# Side chains at the interface between a minibinder and Shewanella TonB

A lone arginine stands out near the C-terminus of the target, the energy transducer TonB from Shewanella, at the far end of a strand made mostly of small or hydrophobic residues. The binder considered here is a 69-residue minibinder.

Target sequence: MKYVMSAFALLALTACQSTGSSDNPEYAGLTMTDGEMSKAKWRQLERYEPIYPKSDAKNRRVGCATLEYVITPDYQVQNIEVIDASRSSFANAARKSIRKWSWQQVPTGNLQQPIKTRTRFEFCINDGSGNCANEKLLNNSQCSGTDVISVVGTLIRAS

Starting binder: QKGLTRFRDKEDDKFLILLQGYSEEDFKELIEKTGIKSKYTISKEDIEKIIKYFKKNGLSEFLKKIKEE

Here is the predicted structure of the unmutated complex.
């Protein structure tokens, strides 16, 4: 064996692929900051609403999910945990949406250290009666949280 | 943020359409521009009018989703 290449050094550079999407145990003890995402410093973050789960929409299921998550100073979302959920499908939809928010549009420097916060998602099927009005969704929920994203769908039967 | 998802109802050979992110004004415009009779009951012919409306107004990403179903 005249040459043993140090190709293993190149594989060490791929360690970054796992840090942006994994749970980090050192954040388990962070104190939750209520209402963080409602602060003006996040105004450039576009918080796209979850896609309404197809099976739930088809069956007119409504409900909620509250997710807790950690935002790092470089805007990685980690430690996404379900705090409350009326259905796992709503929690899964909410999880996917948090990861797809426009984190790359947020200016650097909004955070000096990781922050833990919560967002509540309210899933509602509009029947035209005002049943999905914001006031109703804010005030009468199974799920906790003051930072609320409404996910309103209108179901139409085509004949 | 606006979207349209179409489901096929196997029992009645009908479609269910989910519209997400639409205000009452958006629904009024949709009805007026497509000629559909009601936002809660539409014909299969009216589905094509709704799809044309979304393509004209730049919602093609969600239209791709309804074709995959």
């Amino acid at each position: 064996m005249k040459y043993v290449m140090s190709a293993f050094a190149l594989l060490a550079l791929t360690a970054c692929q796992s840090t942006g999407s994994s749970d980090n145990p050192e954040y388990a003890g962070l104190t939750m900051t209520d209402g963080e995402m409602s602060k003006a410093k996040w105004r450039q973050l576009e918080r796209y609403e979850p896609i309404y789960p197809k099976s739930d929409a088809k069956n007119r299921r409504v409900g909620c999910a509250t997710l807790e998550y950690v935002i790092t100073p470089d805007y990685q979302v980690q430690n996404i945990e379900v705090i409350d959920a009326s259905r796992s499908s709503f929690a899964n939809a909410a999880r996917k949406s948090i990861r797809k928010w426009s984190w790359q549009q947020v200016p650097t420097g909004n955070l000096q250290q990781p922050i833990k916060t919560r967002t509540r998602f309210e899933f509602c099927i509009n029947d035209g009666s005002g049943n999905c009005a914001n006031e109703k969704l804010l005030n009468n929920s199974q799920c906790s949280g003051t930072d609320v994203i409404s996910v309103v769908g209108t179901l139409i039967r085509a004949s | 943020q606006k979207g349209l998802t179409r489901f096929r109802d196997k029992e009645d050979d009908k479609f269910l359409i989910l519209l997400q992110g639409y205000s009452e004004e958006d629904f009024k415009e949709l009805i007026e521009k497509t000629g559909i009779k009601s936002k809660y009951t539409i014909s299969k012919e009216d589905i094509e009018k709704i799809i044309k409306y979304f393509k004209k107004n730049g919602l093609s990403e969600f239209l791709k989703k309804i074709k995959e179903e």

All structures and outcomes below are computed, so experiments could tell a different story. Each variant is compared with the parent sequence, meaning the best design up to that point. The first parent has no reliably modelled position on the target.

## The binder's N-terminal strands and first helix

F27Y leaves computed binding about where it was. It adds a hydroxyl to a ring in the binder's first helix, but neither design settles on the target, so there are no contacts to compare.

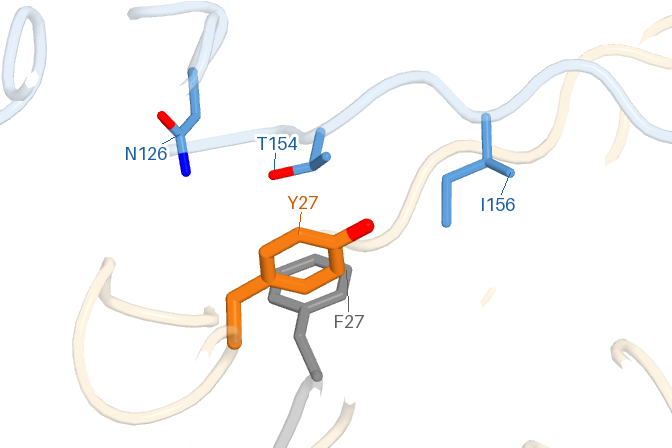
Binder change F27Y near target N126, T154 and I156, with the old side chain gray, the new one orange and target residues blue. These views use one predicted model apiece and draw its polar contacts as dashes; the text counts only contacts that most of the models share.

Q1L with K65H is predicted to be harmless, though no help. Both positions lie in loops near the ends of the binder, whose placement remains uncertain.

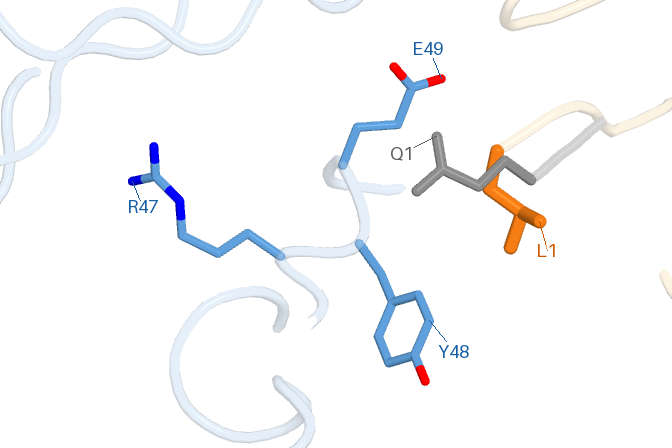
Q1L beside target R47, Y48 and E49.

The variant carrying F7Y and K14D ranks about level with the parent. A hydroxyl on the first strand and a reversed loop charge still yield no dependable complex, so the starting sequence is kept.

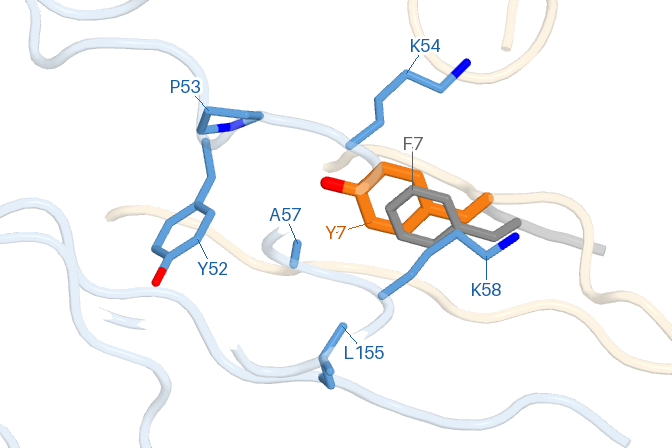
F7Y with target K54, A57, K58 and L155.

Q20N makes the binder far more likely to bind, by the model, and gives the new parent sequence. The complex is now well defined. N20, on the binder's second strand, hydrogen-bonds to the backbone of target P50 and Y52 and rests against I51. Asparagine has the same amide as glutamine on a side chain one carbon shorter, which probably holds it at a suitable distance from this loop, with less flexibility to lose.

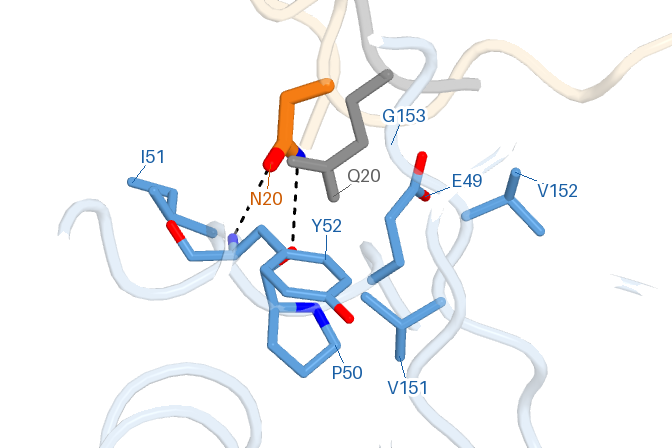
Q20N among target P50, I51, Y52 and V152.

## Along the target's C-terminal strand

With K2E and Y22V, computed binding goes down. Binder K2 only grazes target E49, whereas E2 lies against I51, and binder Q1 loses its backbone hydrogen bond to E49, perhaps because like charges repel. V22 keeps tyrosine's backbone bond to target T154 but not the one to V152. Binder E69 also leaves target K54, while S43 gains a bond to S159. Either change could be responsible, and neither is kept.

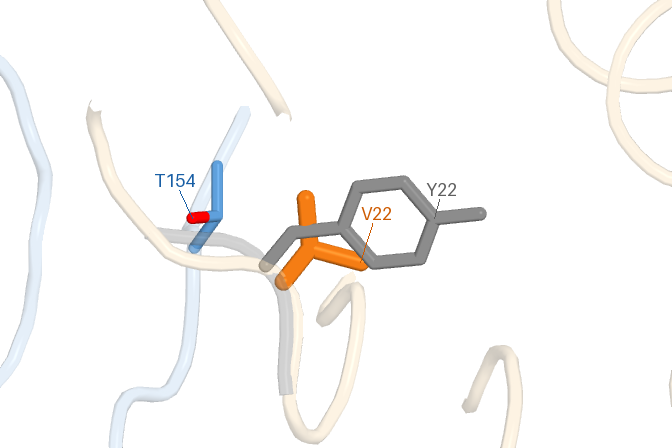
Y22V next to target T154.

L18E together with I42Y is computed to be strongly unfavorable, and no reliable complex remains. In the parent, L18 of the second strand lies against target A57, G153 and L155, a largely nonpolar patch that would poorly compensate a carboxylate for losing its water. Loop residue I42 touches target I156 and pairs its backbone with R157 and S159, an arrangement a bulky ring might disturb.

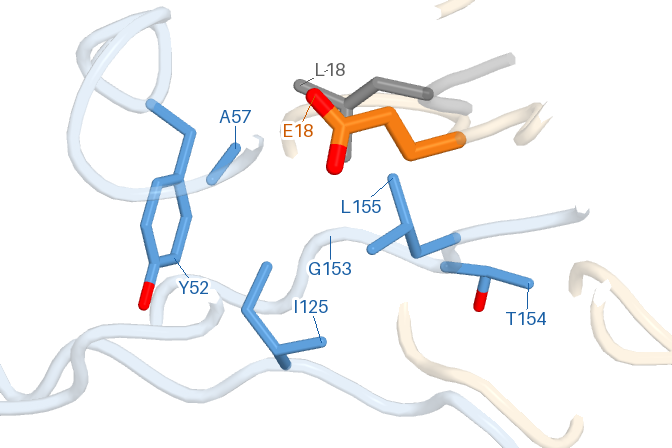
L18E, overlaid on the parent's pose, with target A57, G153 and L155.

The pair K2Y and L19Q ranks far lower and also leaves the binder without a settled position. K2 has only its marginal contact with target E49, while L19 pairs its backbone with T154 and covers T154 and I156. Exchanging that leucine for a polar amide is the likelier cause, although the two changes are not separated.

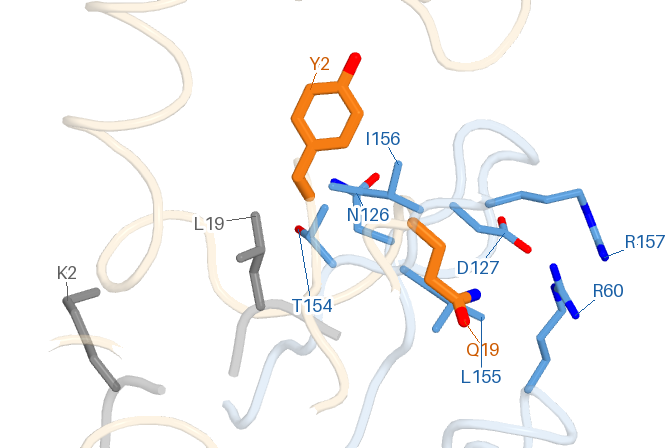
L19Q and K2Y, overlaid on the parent's pose, with target residues including T154, L155 and I156.

## The loops around target N126 and R157

K10F with Y40I is predicted to be very harmful, with no trustworthy placement. Binder K10 has no lasting target contact to lose. Y40, however, hydrogen-bonds to target N126, lies along N126, D127 and G128, and pairs its backbone with R157. Isoleucine has neither the flat ring nor the hydroxyl, which may account for the loss.

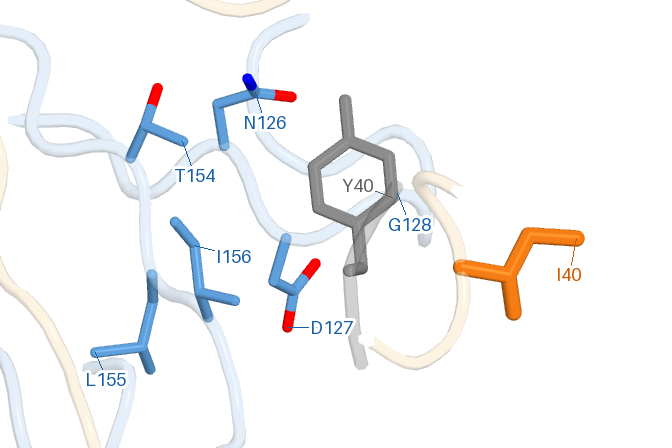
Y40I, overlaid on the parent's pose, beside target N126, D127 and G128.

Combining I42L and K65E raises computed binding, and both changes enter the parent sequence. L42 retains isoleucine's contact with target I156 and its backbone pairing with R157 and S159, and adds further backbone bonding to S159. Moving the side-chain branch away from the backbone may let this loop fit more closely. Position 65 makes no steady target contact with either charge, but an indirect contribution cannot be excluded. The gain comes despite lost contacts from binder R8 to target K58 and from binder E69 to target K54.

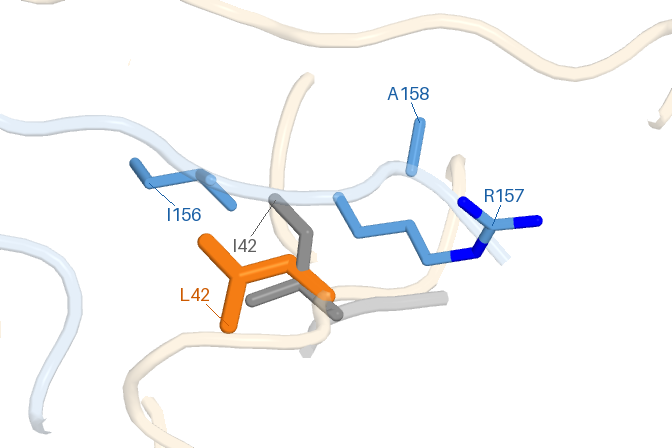
I42L alongside target I156, R157 and A158.

Y40W, made alone, ranks lower and is set aside. Tryptophan keeps the contacts with target N126, D127 and G128 and the backbone pairing with R157, and it even reaches T154, while binder R8 regains its bond to K58. The hydrogen bond to N126, however, is missing. Together with the isoleucine variant, this suggests that tyrosine's hydroxyl is worth more here than extra ring surface.

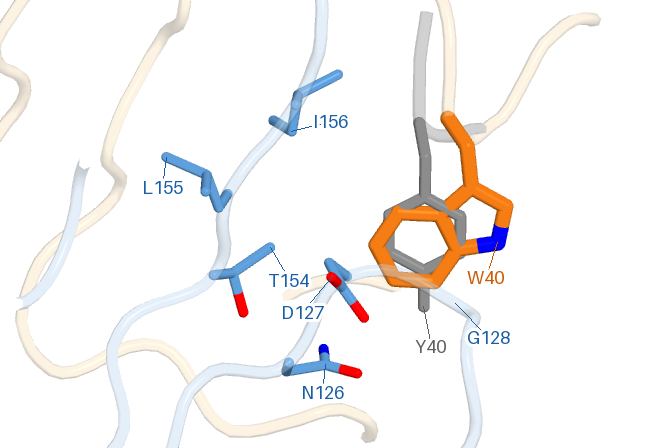
Y40W with target N126, D127, G128 and T154.

With L16F and K39R, the binder is much less likely to bind, by the model, and its placement becomes unreliable. In the parent, L16 of the second strand leans on target R157, and loop residue K39 just brushes I156. A rigid ring may crowd the space beside the arginine, but the contacts do not establish which change is at fault.

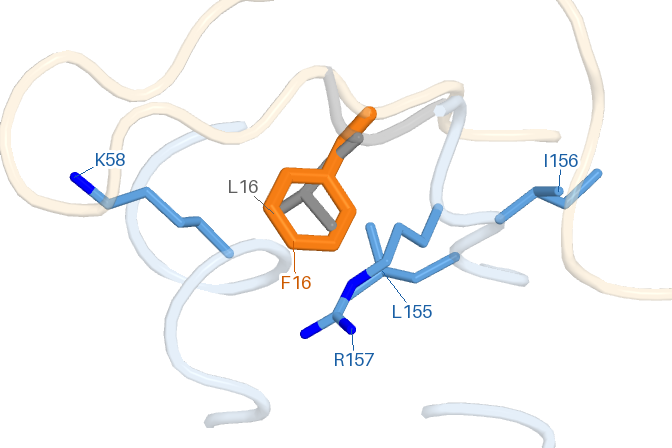
L16F near target K58, L155 and R157.

## The target's K54–K58 helix and the neighboring strand

Computed binding falls sharply for F7K with Y22R, and the complex is no longer well defined. Binder F7 lies across target K54, A57 and K58, where its ring can meet the alanine and the hydrocarbon stems of the lysines. A lysine in its place would bring positive charge to an already positive surface. Y22, whose backbone bonds to target V152 and T154, is replaced too, so repulsion at position 7 is only one candidate explanation.

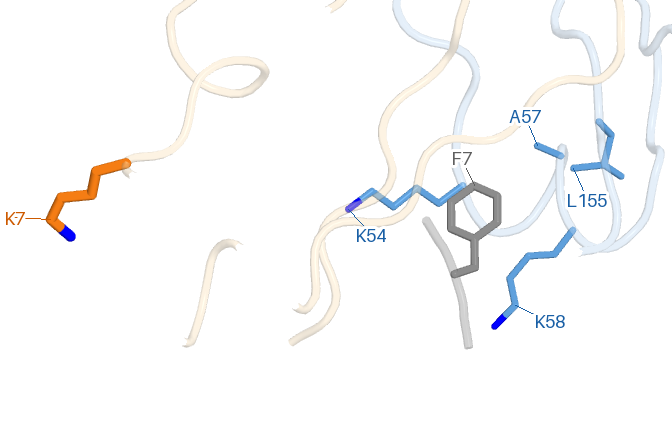
F7K, overlaid on the parent's pose, against target K54, A57, K58 and L155.

F15Y with L19K is likewise computed to be very unfavorable, and the model cannot place this variant with confidence. Binder F15 pairs with target A158 through its backbone, which tyrosine could in principle do as well. Suspicion therefore falls on K19, which would put a charge where leucine covers target T154 and I156.

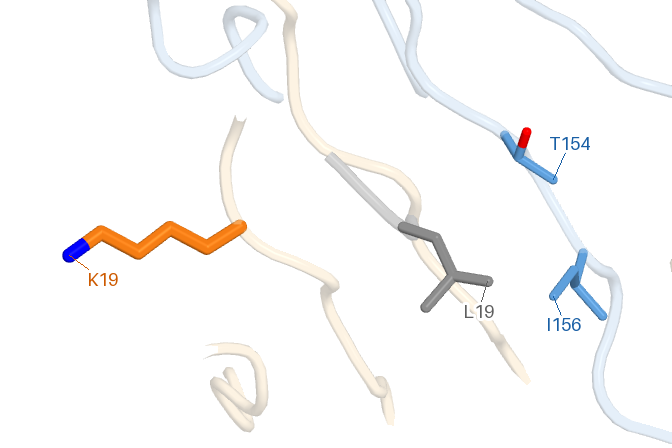
L19K, overlaid on the parent's pose, by target T154 and I156.

## Around target T154 and the ends of the strand

E24V with F27Y is predicted to be helpful, and the pair is carried forward. In the binder's first helix, E24 touches target N126, whereas V24 touches both N126 and C132, plausibly a better nonpolar fit. Y27 meets T154 and I156 just as phenylalanine does. The earlier neutral result for F27Y comes from a binder with no settled position, so it cannot assign the credit to valine. Backbone bonds from binder Q1 to target E49 and from binder Y22 to target V152 are lost, so these particular bonds appear dispensable.

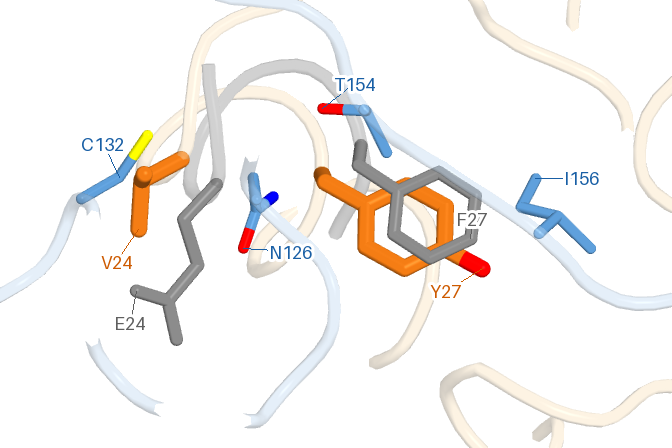
E24V and F27Y with target N126, C132, T154 and I156.

L19M with E69Y ranks far lower. M19 preserves leucine's backbone pairing with target T154 and its contacts with T154 and I156. At the binder's C-terminus, E69's backbone bond to target K96 gives way to a glancing contact between Y69 and A158. Binder E65 gains a salt bridge with target K54, but the bridge between binder K2 and target E49 disappears, as do the contacts of Q1 with I51 and F7 with A57. These scattered shifts do not clearly explain so large a drop. Every replacement of L19 belongs to a poorly ranked variant, though always with a second change.

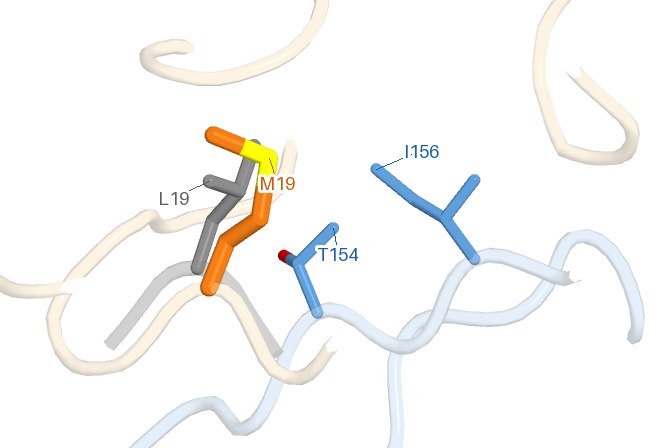
L19M facing target T154 and I156.

K14E makes no appreciable difference to computed binding, and the parent sequence stands. Loop residue K14 only skims target A158, while E14 lies against R157 and forms a salt bridge with it. Binder R8 also gains a bond to target K58, and F7 loses touch with L155. The bridge may be too exposed to water to add much, or the gains and losses may cancel.

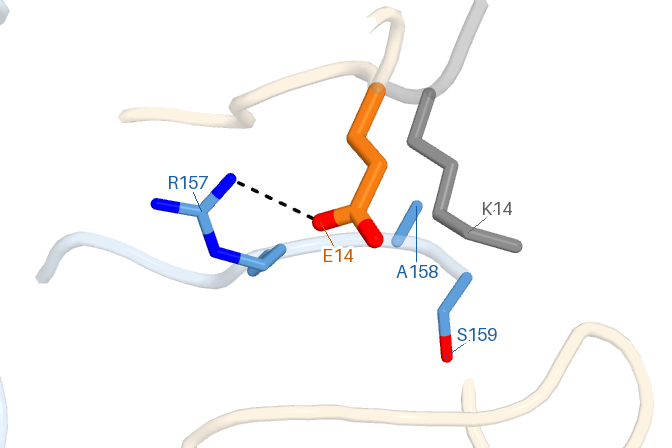
K14E near target R157, A158 and S159.

## What the predictions favor at this site

The best design carries Q20N, E24V, F27Y, I42L and K65E. It ranks far higher than the start and has a confidently modelled interface.

Final binder: QKGLTRFRDKEDDKFLILLNGYSVEDYKELIEKTGIKSKYTLSKEDIEKIIKYFKKNGLSEFLKEIKEE

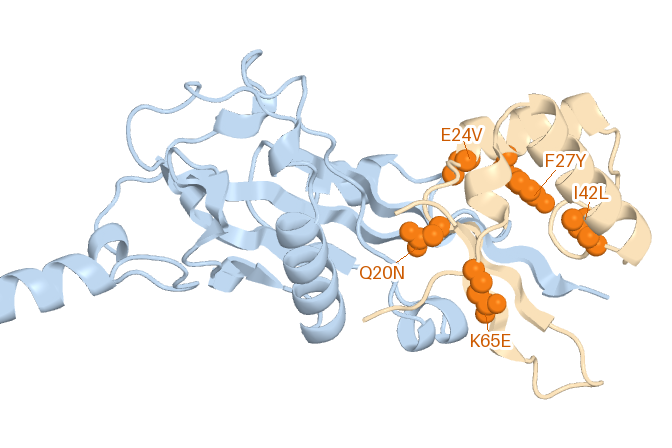
The whole final complex, with the target pale blue, the binder pale orange and the side chains that differ from the start as orange spheres.

The predictions favor a binder that pairs its backbone with the target's C-terminal strand, here through F15, I17, L19 and G21, with Y40 and L42 bonding to the strand's far end. The clearest side-chain preferences, each tested alone, are a short amide at binder position 20 for the backbone of target P50 and Y52, and tyrosine at position 40 for target N126.

The remaining preferences are inferred from paired changes. Leucines at binder positions 16, 18, 19 and 42 suit the surface around target T154 to R157. An aromatic ring at position 7 covers the K54–K58 helix, another at 27 covers T154 and I156, and a small nonpolar residue at 24 reaches C132.

The model argues against charged or polar side chains at binder positions 18 and 19, positive charge at 7, larger rings in place of L16, Y40 or L42, and replacing Y22 or E69 without good reason. An added salt bridge at the edge of the interface, even to target R157, need not improve predicted binding.